# Shaping a nanobody against a helix-turn-helix regulator

We start with a nanobody modelled across the helices and N-terminal tail of a helix-turn-helix transcriptional regulator from Comamonadaceae. Every structure here, and every verdict on whether binding rises, falls or holds, is computed rather than measured.

Our target: MERTFSTSEEPTPEERAASSFRMLEAACREAGHFITGDGRVTDEAVAGLLGIAKDTLANWRAEGKGPRHYRIGIKGGRVTYRLDDLARWIESTRDDGPC

Our starting nanobody: EVQLQESGGGLVQAGGSLRLSCAASGRTGIPYAMGWFRQAPGKEREFVAEIRWLDGVTYYADSVKGRFTISRDNAKNTVYLQMNSLKPEDTAVYYCAAQQIVKKGYDYWGQGTQVTVSS

Backbone model:
Amino acid sequence: MERTFSTSEEPTPEERAASSFRMLEAACREAGHFITGDGRVTDEAVAGLLGIAKDTLANWRAEGKGPRHYRIGIKGGRVTYRLDDLARWIESTRDDGPC
Amino acid sequence: EVQLQESGGGLVQAGGSLRLSCAASGRTGIPYAMGWFRQAPGKEREFVAEIRWLDGVTYYADSVKGRFTISRDNAKNTVYLQMNSLKPEDTAVYYCAAQQIVKKGYDYWGQGTQVTVSS
């Protein structure tokens, strides 16, 4: 089966990133997740958005895979994720095929 | 678990229009994409249209381009298929499907709704 893309209306990478960020931001607000001023959320929020358990997300971090994360503080501080990094990771892990 | 419920099918004369709806319930996260497939008697199920959730990008089968439009309602986790200029060869059972972010391929399927286009 072959799917045909509408290349004449394909959004630019910048437009896709902006759209994805807004959709993730809206999903966080709908679920009641706090978003920092610089667009970061907790690992609990990311797990909810992805539909996986928080421990699954933690295992991905330990295995060096999954969305990029940041630790705040020295003594094993809290893990945060940037929504723009999350959007980029989602798109990079998908292969819908150019066909 | 995600459950999908189609509606809007029926009998319509050639040249007419129908609008199909698909509501998703029981969410476990944001879908990556939702789409429509169809299966005519004696044929394999074929792709019709898809919309990606995060960036809104749409894809269409060549056979329906310019006649069918897929859209979504962000607030209701609902996708629509507007079918215009219907032809007898569009007669099929239409299935809604959803692709989850962390899985490849369409993992959730509706029960299907019949569309019959008379000449």
């Amino acid at each position: 089966m072959e799917r045909t893309f509408s290349t004449s209306e394909e959004p630019t990478p910048e437009e896709r990133a902006a759209s994805s960020f807004r959709m993730l931001e809206a999903a966080c607000r709908e679920a009641g997740h706090f978003i920092t001023g610089d667009g970061r959320v907790t690992d609990e929020a990311v797990a909810g958005l992805l539909g996986i358990a928080k421990d699954t997300l933690a295992n991905w971090r330990a295995e060096g895979k999954g969305p990029r994360h940041y630790r705040i503080g020295i003594k094993g501080g809290r893990v945060t994720y940037r929504l723009d990094d999350l959007a980029r990771w989602i798109e990079s892990t998908r292969d819908d095929g150019p066909c | 678990e995600v459950q999908l419920q189609e509606s809007g099918g029926g009998l319509v004369q050639a040249g007419g229009s129908l609008r199909l709806s698909c509501a998703a319930s029981g969410r476990t996260g944001i879908p990556y994409a939702m789409g429509w497939f169809r299966q005519a008697p004696g044929k394999e199920r074929e792709f019709v249209a898809e919309i990606r959730w995060l960036d809104g990008v749409t894809y269409y089968a060549d056979s329906v381009k310019g006649r069918f439009t897929i859209s979504r309602d962000n607030a209701k986790n609902t996708v629509y298929l507007q079918m215009n200029s219907l032809k007898p060869e569009d007669t099929a059972v239409y299935y809604c499907a959803a692709q989850q972010i962390v899985k490849k391929g369409y993992d959730y399927w509706g029960q299907g709704t019949q569309v019959t286009v008379s000449s």

Numbering runs sequentially along each chain, not by an antibody scheme. CDR1 rests on target L49, I90 and R94, while CDR2 lies along the target helix from R16 to L24. CDR3 reaches target L50, I52 and R94, and the framework helps hold the tail. Each variant is built on the best design so far, which we call the template. Mutations always belong to the nanobody.

## CDR2 and the residues around it

We begin with E50→D/Q100→W. E50 forms a salt bridge with target R3, and the Q100 backbone hydrogen-bonds to target R94. The variant scores below the template and has no reliable pose. The shorter acid may fall short of the arginine, or the tryptophan may not fit.

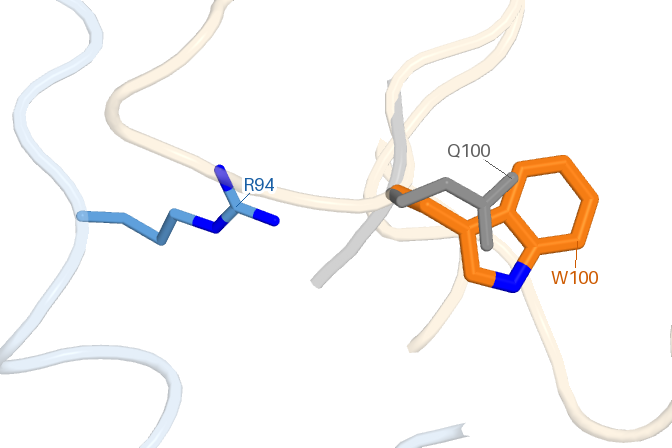
Q100→W near target R94, laid onto the template's pose, with the old side chain gray, the new one orange and the target blue. Here and below, any dashes link polar atoms that lie close in one sampled model; only those that persist from model to model count as bonds in the text.

Next comes R52→N/D55→N. R52 sits near target R16, a like charge, and D55 leans on that arginine while lying near target E91. Predicted affinity falls, and the placement becomes uncertain. Removing both charges may sacrifice attractions along with the repulsions.

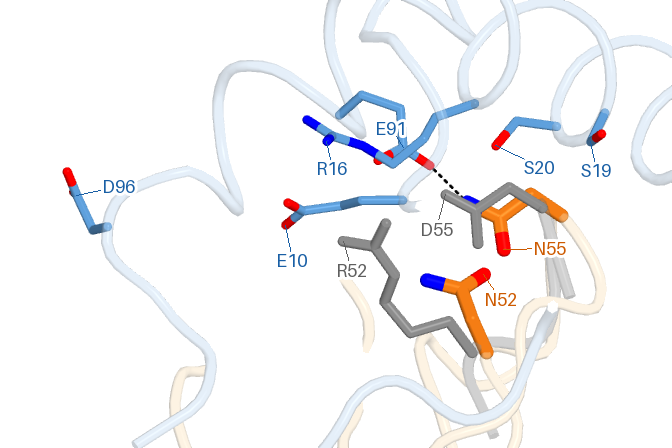
R52→N/D55→N among target E10, R16 and E91.

In T28→S/Y59→T, the original T28 grazes target L50 and G51, and Y59 lies against target F5. This scores lower, with no dependable pose to inspect. Losing the contact between aromatic rings is a plausible cause.

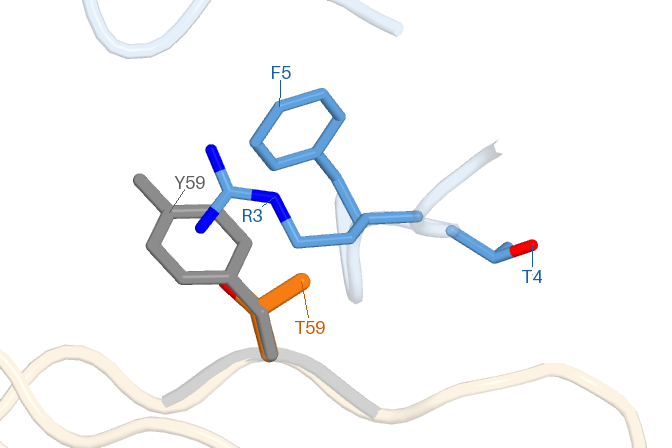
Y59→T beside target R3, T4 and F5, laid onto the template's pose.

## The base of CDR3

D107→G changes a residue with no lasting hold on the target. Predicted affinity rises, and G107 joins the template. Glycine makes no steady contact either, and hydrogen bonds from nanobody K65 and K103 disappear, so contacts do not explain the gain. Perhaps the loop benefits from more freedom or less charge.

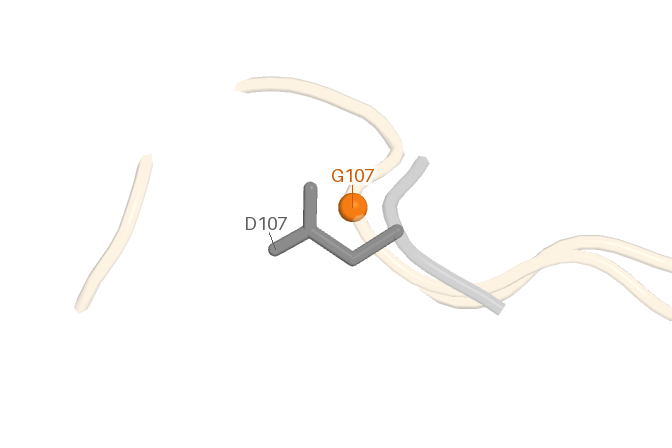
D107→G, with no target residue close enough to draw.

## CDR1 and the surface around target R94

Consider I30→L/Y32→L/G56→L. I30 nestles against target L24, A27 and L49; Y32 bonds to target R16 and covers I90 and R94; G56 has no steady partner. The variant scores below the template. In a shifted pose, L30 keeps its backbone bond but packs against target A27 alone, L32 holds target R94, and L56 brushes target S19. Looser packing at 30 may contribute.

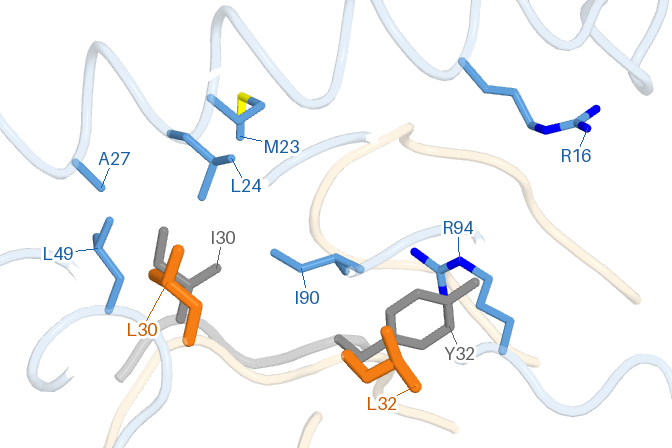
I30→L/Y32→L near target L24, A27, L49, I90 and R94.

T28→S/G29→S alters two residues that skim the target's G48–G51 stretch. It scores above the template, and both serines carry forward. Their own contacts stay light, but the nanobody resettles: W53 meets target M23, V57 meets target R16, and L54 gains a backbone bond to target S20. The benefit may therefore come indirectly, through CDR2.

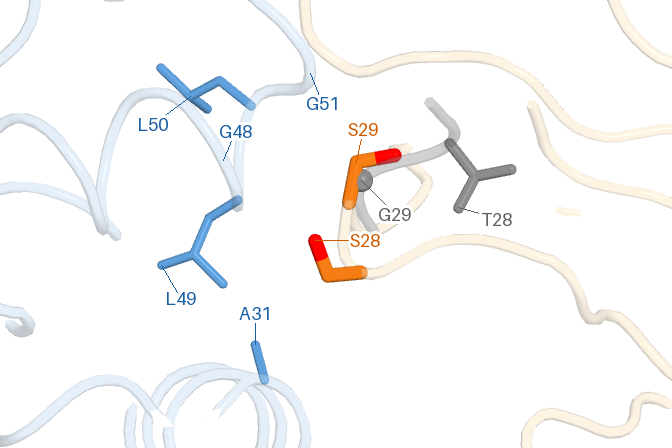
T28→S/G29→S alongside target G48 through G51.

S28→T/S29→G/Q100→G reverses those lightly touching serines and changes Q100, whose backbone bonds to target R94. Predicted affinity falls sharply. G100 keeps that bond, but the pose moves and CDR2 loses contacts with target R16, S20 and M23, despite new ones with E10. The reversal probably contributes, and glycine may also loosen CDR3.

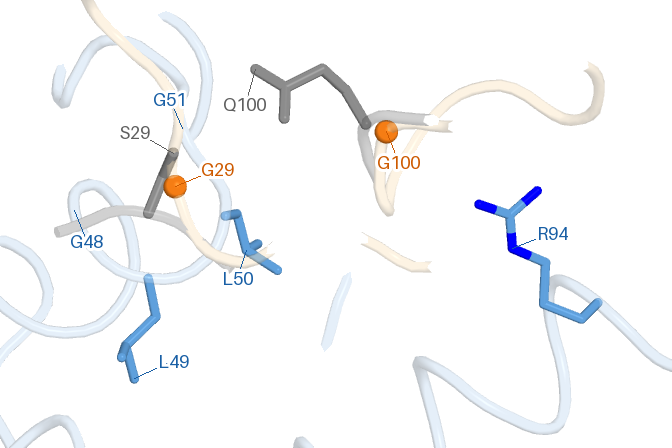
S29→G/Q100→G with target G48 through G51 and R94.

Now take Y32→K/D55→E. Y32 rests on target I90 and R94, and D55 forms a salt bridge with target R16. The result scores lower. K32 bonds to the backbone of target T93, and E55 bridges to target R94 instead. These polar links apparently fail to repay what is lost.

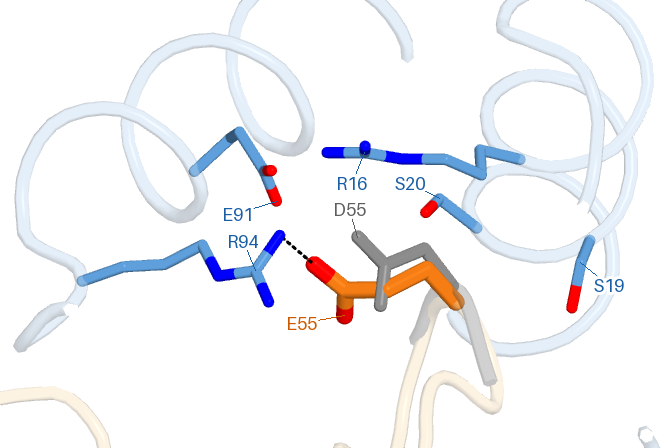
D55→E among target R16, E91 and R94.

With S29→G/D55→S, we change the light touch near target G51 and that same bridge to target R16. Predicted affinity holds about level, and the template stays. G29 still skims the surface, and S55 still leans on the arginine, suggesting the salt bridge is dispensable.

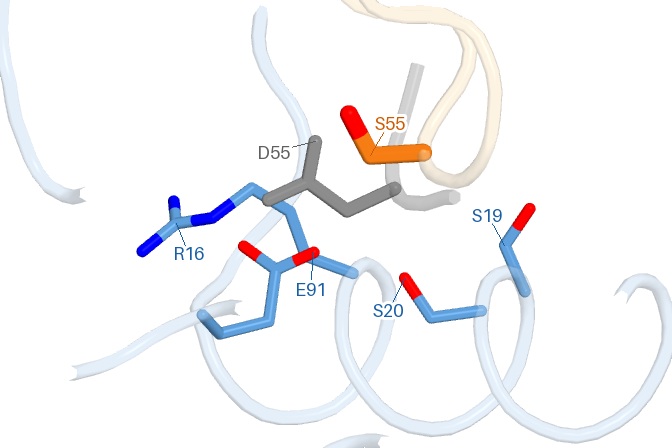
D55→S near target R16, S19, S20 and E91.

Y32→H alone replaces the ring lying on target I90 and R94. It scores far below the template. H32 retains only target R94, and as the pose moves, CDR2 loses links to target R16 and S20. A smaller, more polar ring seems a poor match for this partly nonpolar surface.

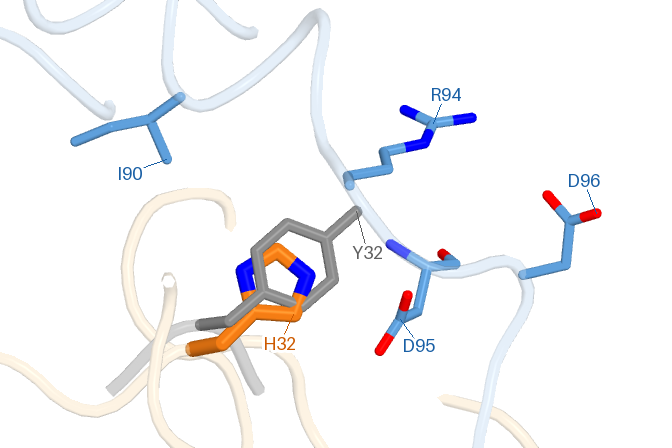
Y32→H beside target I90, R94, D95 and D96.

## The hydrophobic contacts of CDR3 and CDR2

In S29→G/T58→R/V102→F, S29 skims target G48–G51, T58 grazes target S8 and E9, and V102 sits on target I52. We see a large fall in predicted affinity. F102 moves onto target W60 and W89, and nanobody I101 loses target L50. The other two mutations are tolerated in other combinations, so the bulky phenylalanine is the likeliest cause.

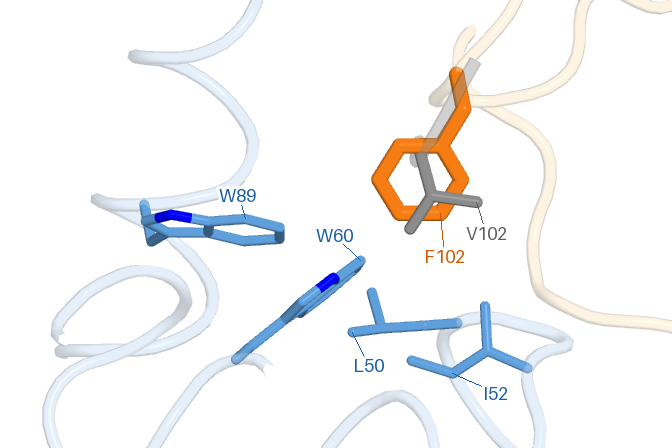
V102→F among target L50, I52, W60 and W89.

What about W53→M/V57→W? W53 covers target M23, while V57 touches target P11 and R16. This pair scores below the template. M53 hardly reaches its partner, W57 lies along target E9–P11, and hydrogen bonds to target L49 and S19 vanish. Relocating the bulk may pull the nanobody off those anchors.

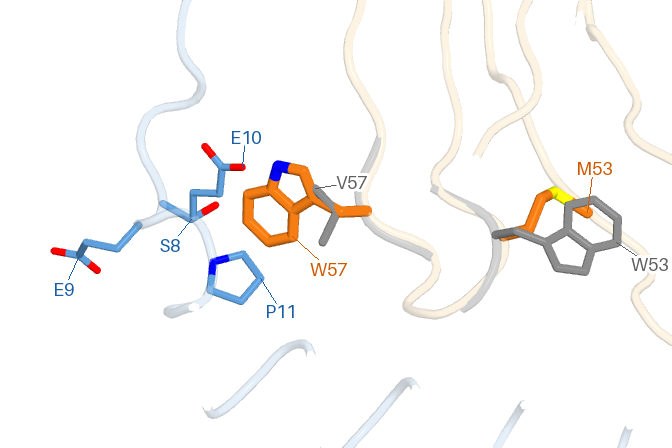
W53→M/V57→W with target S8 through P11, the template laid onto the new pose.

For I101→W/K103→Q, we start with I101 against target L50 and I90, its backbone bonded to target R94, which K103 just brushes. Predicted affinity drops. W101 adds target W89 but loses the backbone bond, Q103 has no steady partner, and packing on target L49 and M23 is lost elsewhere. The large ring may wedge the nanobody out of position.

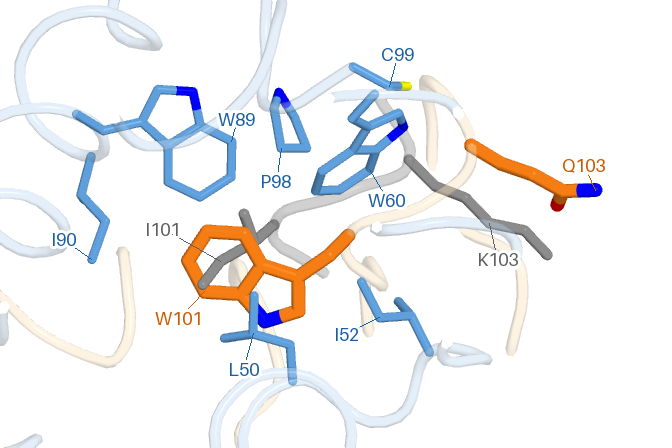
I101→W/K103→Q near target L50, W89 and I90.

## CDR1 and CDR2 around the target's arginines

D55→S/T58→R changes the bridge to target R16 and the faint contact with target S8 and E9. It scores about even with the template, which we keep. S55 stays against target R16, R58 finds no stable partner, and nanobody R52 pairs with target D95, possibly offsetting the lost bridge.

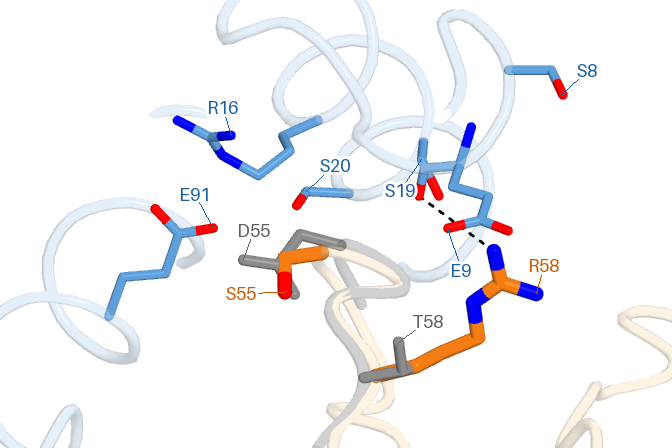
D55→S/T58→R with target S8, E9, R16 and E91.

Then we have S29→Q/Y32→F/V57→D. S29 skims target G48–G51, Y32 covers target I90 and R94, and V57 meets target P11 and R16. Predicted affinity falls steeply. Q29 presses on target G51, F32 keeps only target R94, and D57 bridges to that arginine. Nanobody L54 loses its bonds to target S19 and S20, so the new charge may be dragging CDR2 away.

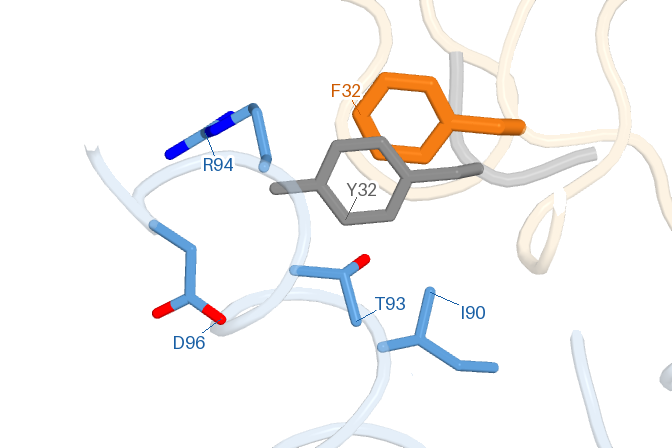
Y32→F near target I90, T93, R94 and D96.

In Y32→L/A33→S/T58→R, Y32 again starts on target I90 and R94, A33 has no steady contact, and T58 grazes the target's tail. The variant scores above the template, and all three mutations carry forward. L32 lies against target R94 and bonds to it through the backbone, S33 adds a hydrogen bond, and CDR3 releases its own bonds to that arginine. R58 merely brushes target S6. The new grip from CDR1 may explain the gain, though leucine also appeared in a lower-scoring combination, so the credit stays with the set.

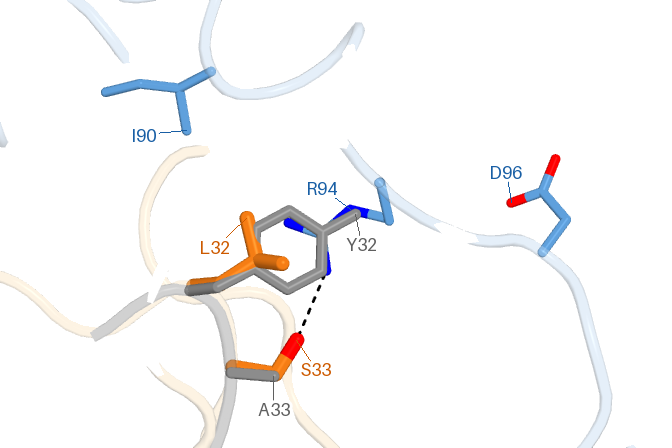
Y32→L/A33→S beside target I90, R94 and D96.

## The edge at target L49 and G51

S29→Q/Y59→N replaces the serine skimming target G48–G51 and the tyrosine lying on target R3 and F5. It scores far lower, and no trustworthy pose emerges. Both variants lacking Y59 fare poorly, but so do both carrying Q29, so either mutation could be responsible.

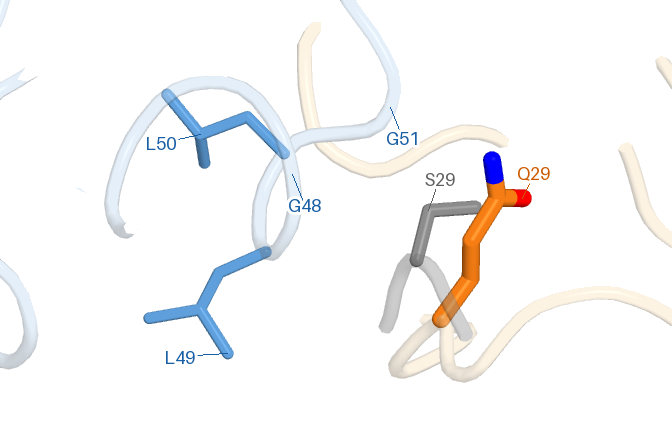
S29→Q alongside target G48 through G51.

I30→Y changes a residue that holds target L49 through both packing and a backbone bond. Predicted affinity falls a long way, leaving no convincing pose. Tyrosine is probably too large for the space isoleucine occupies.

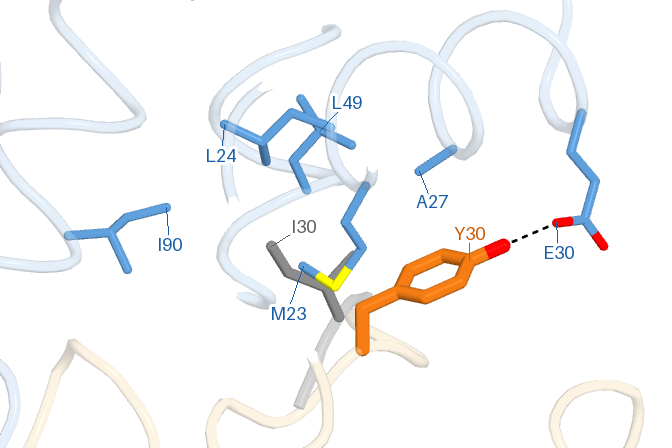
I30→Y among target M23, L24, A27 and L49.

In S29→T/D55→E, S29 starts lightly against target G48–G51, and D55 rests on target R16 near E91. Predicted affinity is essentially unchanged, and the template stands. T29 settles on target G51 and E55 reaches target E91, while nanobody R52 loses its salt bridge to that glutamate. Added packing and poorer electrostatics may cancel.

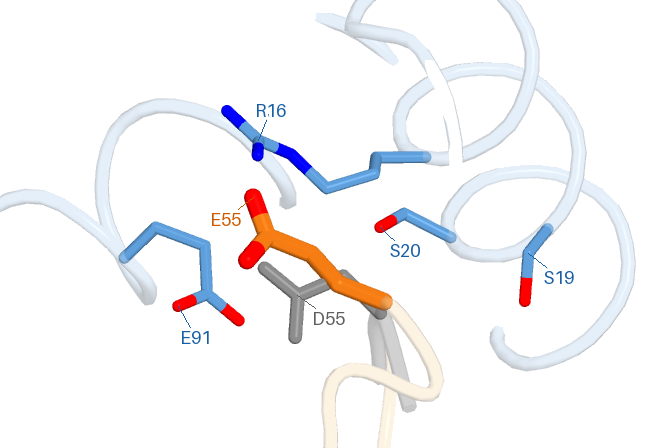
D55→E near target R16, S19, S20 and E91.

## The interface as a whole

The best design carries T28→S/G29→S/Y32→L/A33→S/T58→R/D107→G. It scores far above the start, with moderate confidence in its predicted interface.

Its sequence: EVQLQESGGGLVQAGGSLRLSCAASGRSSIPLSMGWFRQAPGKEREFVAEIRWLDGVRYYADSVKGRFTISRDNAKNTVYLQMNSLKPEDTAVYYCAAQQIVKKGYGYWGQGTQVTVSS

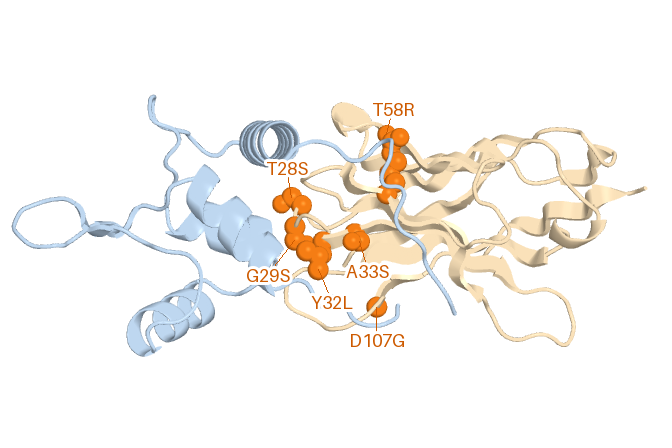
The final complex, with the target pale blue, the nanobody pale orange and the mutated side chains as orange spheres.

So what does this target want? The predictions favor moderately sized aliphatic side chains on its nonpolar surface: I30 on target L49, I101 on target L50 and I90, and V102 on target I52. L54, never mutated here, adds packing and backbone bonds along the target helix at S19 and S20. They also favor keeping aromatic W53 on target M23, compact V57 on target R16, aromatic Y59 on target F5 and acidic E50 opposite target R3, although those positions change only in combinations.

In CDR1, the predictions favor small residues at 28 and 29, and leucine with serine at 32 and 33 to hold target R94. Away from the contact surface, they prefer glycine to aspartate at 107. Position 55 appears tolerant, and a new salt bridge is no guarantee of a gain. They argue against histidine at 32, large aromatics at 30 and probably at 57, 101 and 102, and changes that lift CDR2 from its backbone bonds to the target helix.